Q: The target is Regulator of ribonuclease activity B domain-containing protein, from Caryophanon.

Target sequence: MTTFPQDEDGLVLQELADEGVDFNVLHDIDFFVGAPSEKAANDIKAAIEEADFSAEVAFDEEVNDWTVFVYVSAHLDYDILKEIQETLDALAKPYDGFSDGWAVLLPEQE

Starting nanobody, numbered sequentially along the chain: EVQLVESGGGVVQPGGSLRLSCVASRIIAILSYMAWYRQTPGNQRDWLATIRRNQEEKYADSVKGRFTVSRDNAKNTVYLQMNSLRPEDTALYYCRDPYYDYWGQGTLVTVSS

A: Every structure and every effect on binding described here comes from computation, not experiment.

Q: What does I27→Q do in the nanobody's CDR1?

A: It is expected to enhance affinity. Isoleucine lies against target L106, whereas glutamine pairs backbones with L106 and hydrogen-bonds to target E108. A polar side chain may suit this partly acidic loop. This variant becomes the parent.

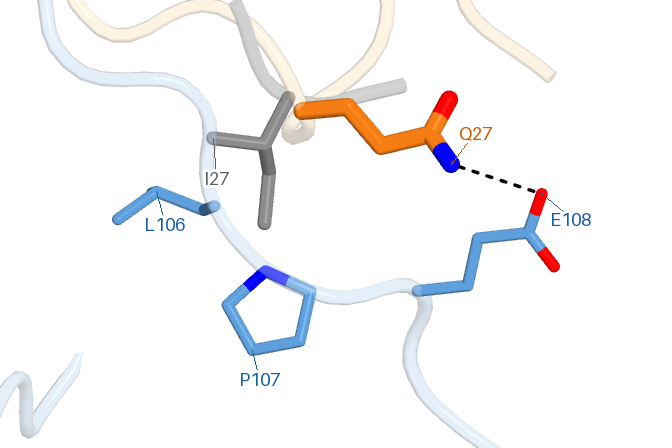
I27→Q near target L106 and E108, with the old binder laid onto the new pose, the old side chain gray, the new one orange and target residues blue. Only one of the repeated predictions is pictured each time, with dashes for its possible hydrogen bonds; only those that persist from model to model count as bonds in the text.

Q: How about R52→S/R96→Y/Y102→K, one edit in CDR2 and two in CDR3?

A: The modelled interface deteriorates sharply, and no reliable pose emerges. In the parent, R52 forms salt bridges with target D65 and D100, R96 forms one with target D60, and Y102 grazes target L105. Losing both arginines is a plausible cause, but the edits cannot be separated here.

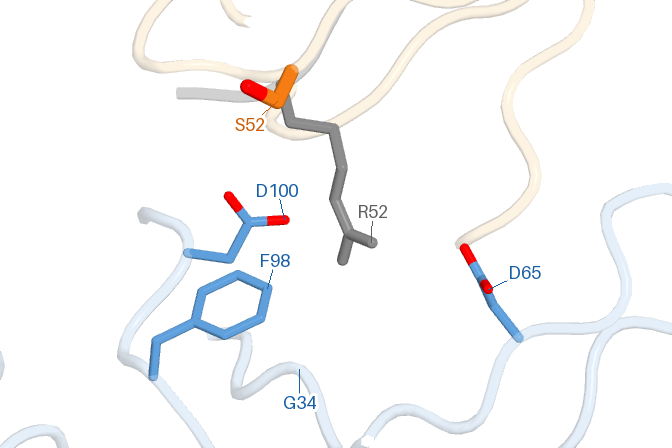
R52→S with target D65, F98 and D100.

Q: And R52→L alone?

A: This is expected to reduce affinity greatly. Arginine bridges the two target aspartates and rests against target F98. Leucine only brushes F98 and D100 and cannot pair with either acid, which probably explains the loss.

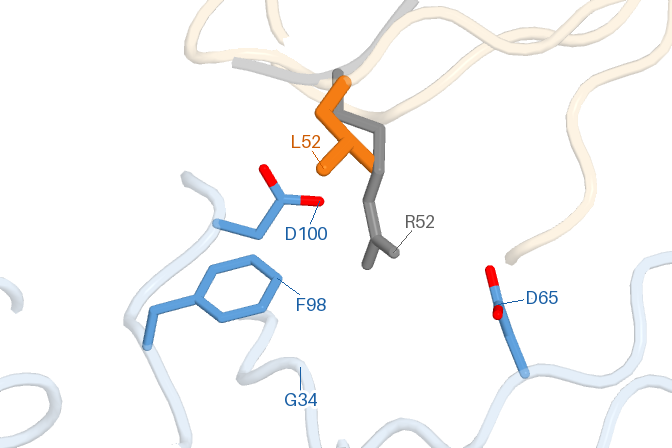
R52→L beside target D65, F98 and D100.

Q: What happens with P98→Y in CDR3?

A: The modelled interface deteriorates. Tyrosine leans on target V63 as proline does, but binder Y33 loses its own contact with V63. The larger ring may disturb its neighbours without pairing with the nearby acids.

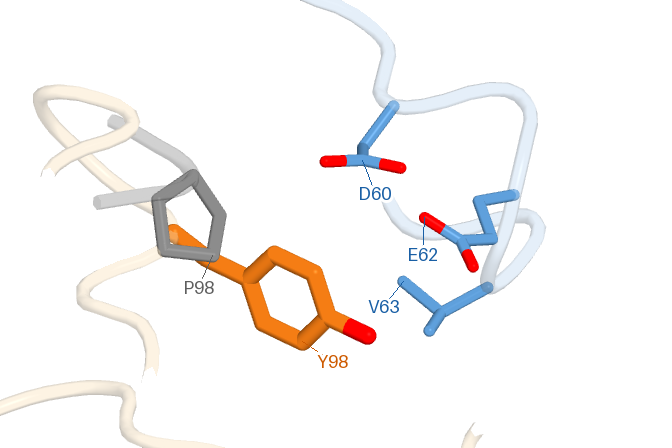
P98→Y near target D60, E62 and V63.

Q: How does R52→F fare?

A: A large reduction in affinity is expected, and the nanobody cannot be placed with confidence. A ring could in principle pack against target F98, but it offers no charge for target D65 and D100.

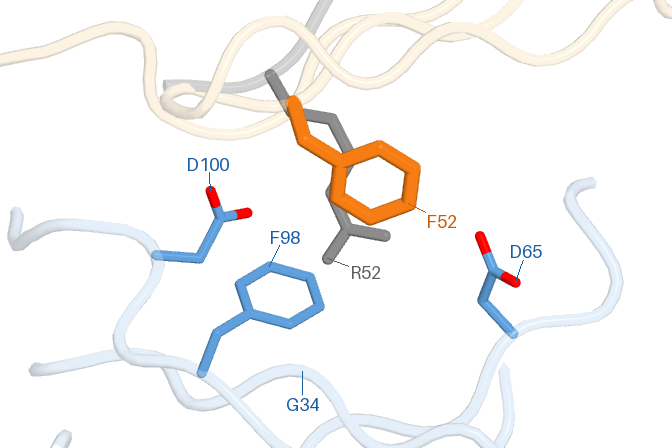
R52→F with target D65, F98 and D100.

Q: What about P98→K?

A: Predicted affinity stays about the same. Lysine trades proline's contact with target V63 for salt bridges to target D60 and E62. Meanwhile binder Y33 loses V63 and binder A29 loses target L16, so gains and losses may cancel. The parent keeps proline.

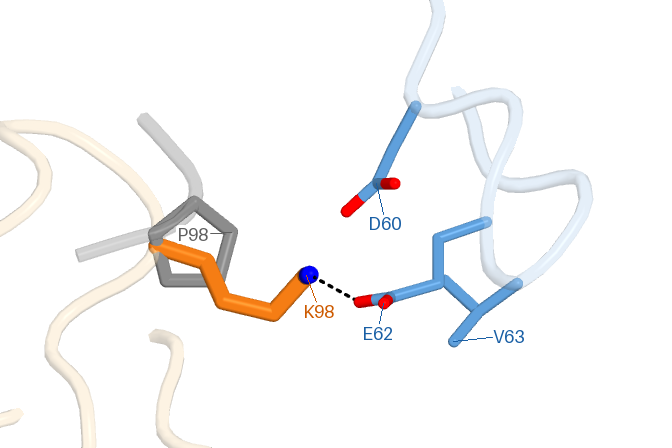
P98→K beside target D60, E62 and V63.

Q: And Y102→K by itself?

A: The modelled interface is essentially unchanged. Tyrosine only skims target L105, and lysine finds no lasting partner. The position seems peripheral, which points to the arginine edits as the trouble in the earlier triple variant. The parent stays as it is.

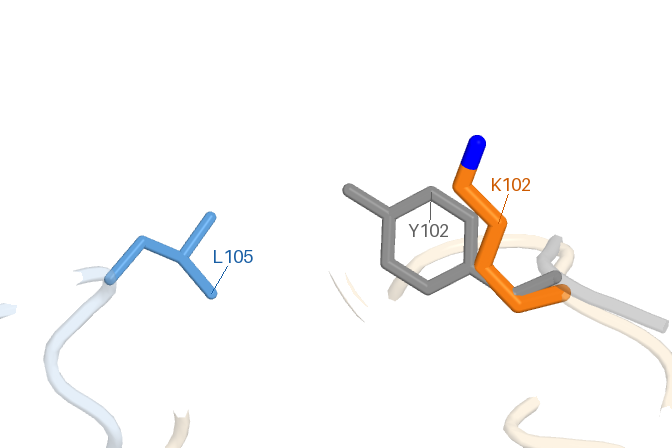
Y102→K near target L105.

Q: What comes of R26→H/Y33→D/R53→K, across CDR1 and CDR2?

A: Together they are expected to reduce affinity severely. H26 gives up arginine's salt bridge to target E19. D33 loses tyrosine's contacts with target V63 and D65 and puts a negative charge near target D100. K53 keeps a salt bridge to target D9 but loses the one to E8. Charge repulsion is a reasonable suspect, though no edit is isolated.

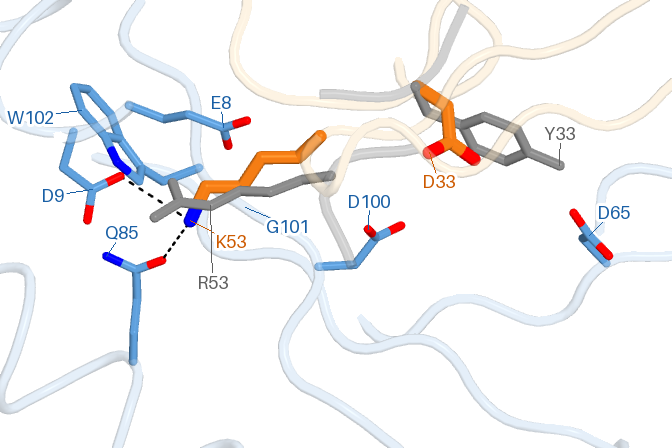
R53→K and Y33→D with target E8, D9, D65 and D100.

Q: How does P98→H compare with the parent?

A: Here the modelled interface deteriorates. Histidine retains the contact with target V63 and adds a hydrogen bond to target D60, but CDR1 loses backbone bonds to target V104 and L106. As with tyrosine, a ring here may unsettle contacts elsewhere.

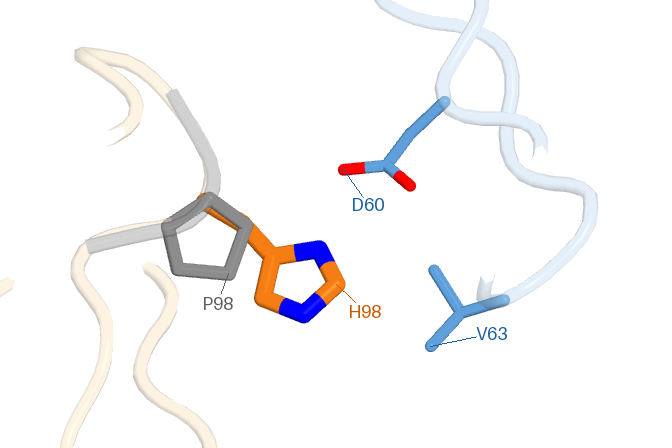
P98→H beside target D60 and V63.

Q: What does R96→P do at the base of CDR3?

A: It is expected to reduce affinity substantially. Arginine pairs with target D60 and lies against target E62, while proline makes no sustained contact. The lost charge probably matters, and proline may also distort the backbone leading into the loop.

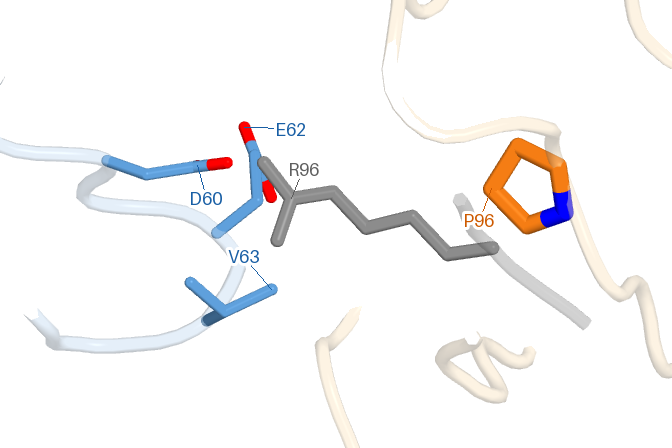
R96→P near target D60, E62 and V63.

Q: And R53→Y in CDR2?

A: The modelled interface improves. Arginine forms salt bridges with target E8 and D9 but also sits near the positive target K82. Tyrosine packs against target E8, D9, D100 and G101, hydrogen-bonds to D9 and keeps the backbone bond to D100. Packing without that repulsion may outweigh the lost salt bridges. The parent now carries Q27 and Y53.

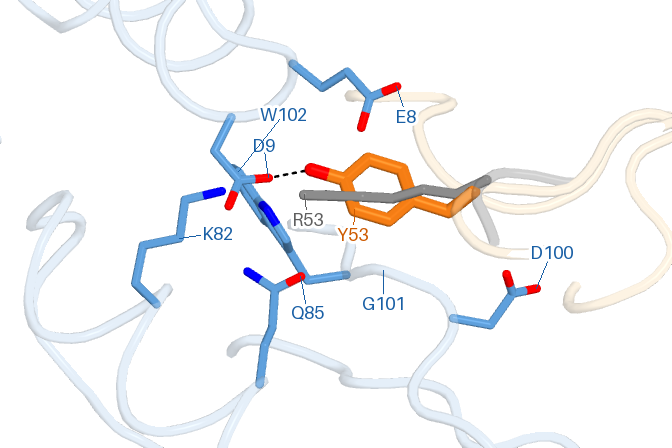
R53→Y among target E8, D9, K82, D100 and G101.

Q: What about R52→V/Y99→F/Y100→F, in CDR2 and CDR3?

A: Expected affinity is greatly reduced, with no dependable pose. Valine removes the R52 salt bridges, and the phenylalanines lack the hydroxyls with which binder Y99 and Y100 can bond to target D100 and D30, respectively. Given the single edits at R52, valine could be enough to account for this, but the shares are unknown.

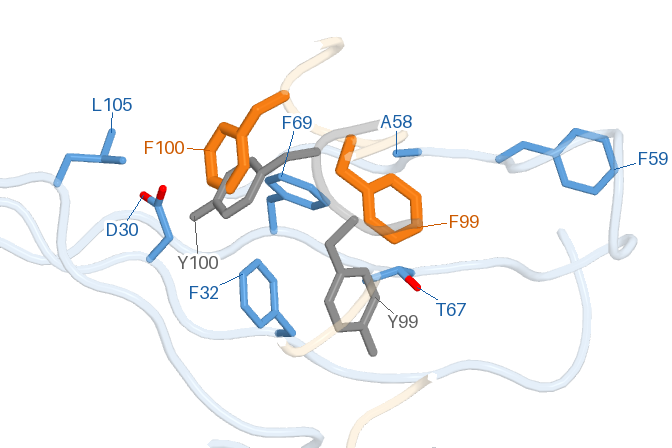
Y99→F and Y100→F with target D30, F32, T67 and F69.

Q: How does I30→R in CDR1 turn out?

A: The modelled interface deteriorates. In this parent, isoleucine has no stable contact. Arginine gains a salt bridge to target D9, bonds to the backbone of target E8 and W102, and rests on W102. Binder N54, Q55 and N73 lose contacts, but the local gains do not explain the outcome.

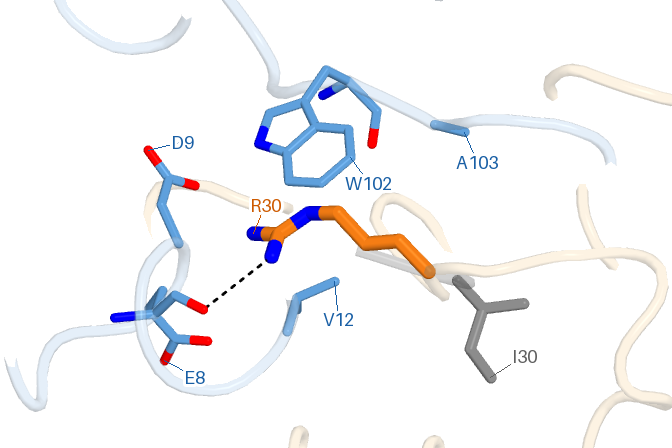
I30→R near target E8, D9 and W102.

Q: And Y100→L in CDR3?

A: That is expected to reduce affinity. Tyrosine hydrogen-bonds to target D30 and covers target F32 and A103, whereas leucine keeps only F32. The site seems to suit a broad ring with a polar tip.

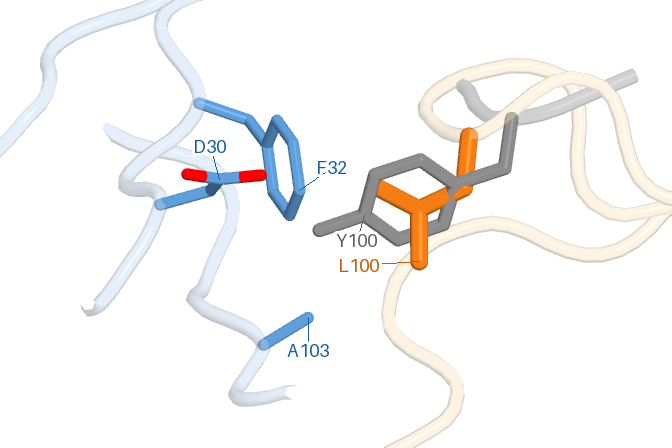
Y100→L beside target D30, F32 and A103.

Q: What does the reversion Q27→I do?

A: It makes the modelled interface deteriorate. Both residues pack against target L106 and pair backbones with it, so these contacts offer no explanation. Binder N54 and Q55 lose contacts, as in the previous two variants, so that may not be specific to this edit. Still, glutamine is favored in both backgrounds.

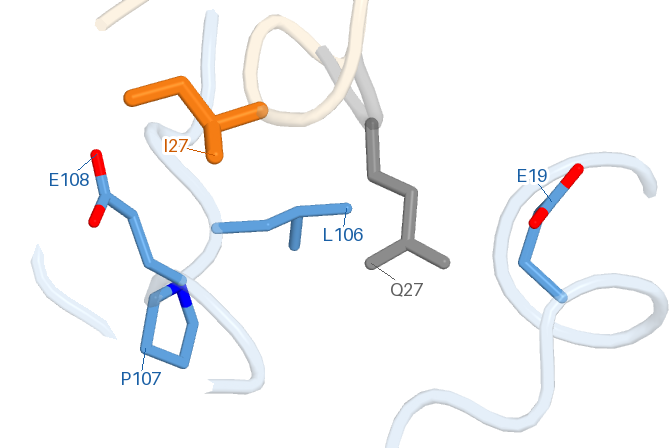
Q27→I near target L106, P107 and E108.

Q: What happens with I30→R/P98→K/Y99→F, in CDR1 and CDR3?

A: The combination is expected to enhance affinity. Where isoleucine had no lasting partner, R30 pairs with target D9 and packs against target V12, W102 and A103. K98 exchanges target V63 for salt bridges to D60 and E62. F99 loses its contact with target D100, hydrogen bond included, but stays on target F32, T67 and F69.

Alone, I30→R is unfavorable and P98→K is neutral in an earlier parent, while Y99→F never appears singly. The edits may depend on one another, and none can take the credit. All three are carried forward.

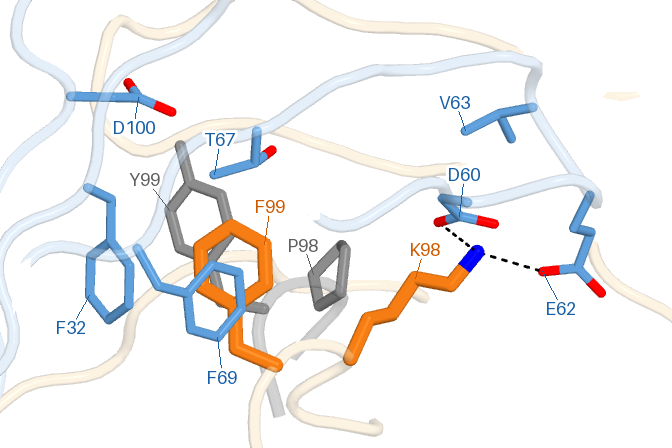
Y99→F and P98→K with target F32, D60, E62, T67 and F69.

Q: Which design is best overall?

A: The one carrying I27→Q/I30→R/R53→Y/P98→K/Y99→F. Its interface is modelled with confidence, and the edits are expected to enhance affinity greatly over the start.

Final sequence: EVQLVESGGGVVQPGGSLRLSCVASRQIARLSYMAWYRQTPGNQRDWLATIRYNQEEKYADSVKGRFTVSRDNAKNTVYLQMNSLRPEDTALYYCRDKFYDYWGQGTLVTVSS

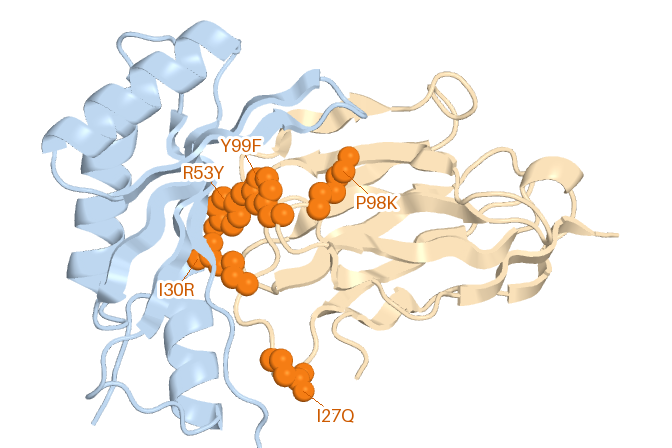
The whole final complex, with the target pale blue, the binder pale orange and side chains that differ from the start as orange spheres.

Q: What does this target want from a binder?

A: The predictions favor well-placed positive charges against its acidic surface. Binder R52, bridging target D65 and D100, is the clearest case, since every variant replacing it fares far worse. They also favor keeping R96, although only proline is tried there singly and its salt bridge to target D60 is not seen in the final model.

Aromatic side chains are favored over the target's strands: binder F99 on target F32, T67 and F69, and binder Y100 on target F32 and A103 with a hydrogen bond to D30. Tyrosine is preferred at binder position 53, by target E8 and D100, and glutamine at 27, beside target L106. Binder R30 and K98 are supported only in combination with F99, so an added salt bridge is no guarantee of a gain.

The predictions argue against uncharged residues at binder position 52, proline at 96, tyrosine or histidine at 98, leucine at 100 and, less certainly, an acid at 33, close to the target's own aspartates.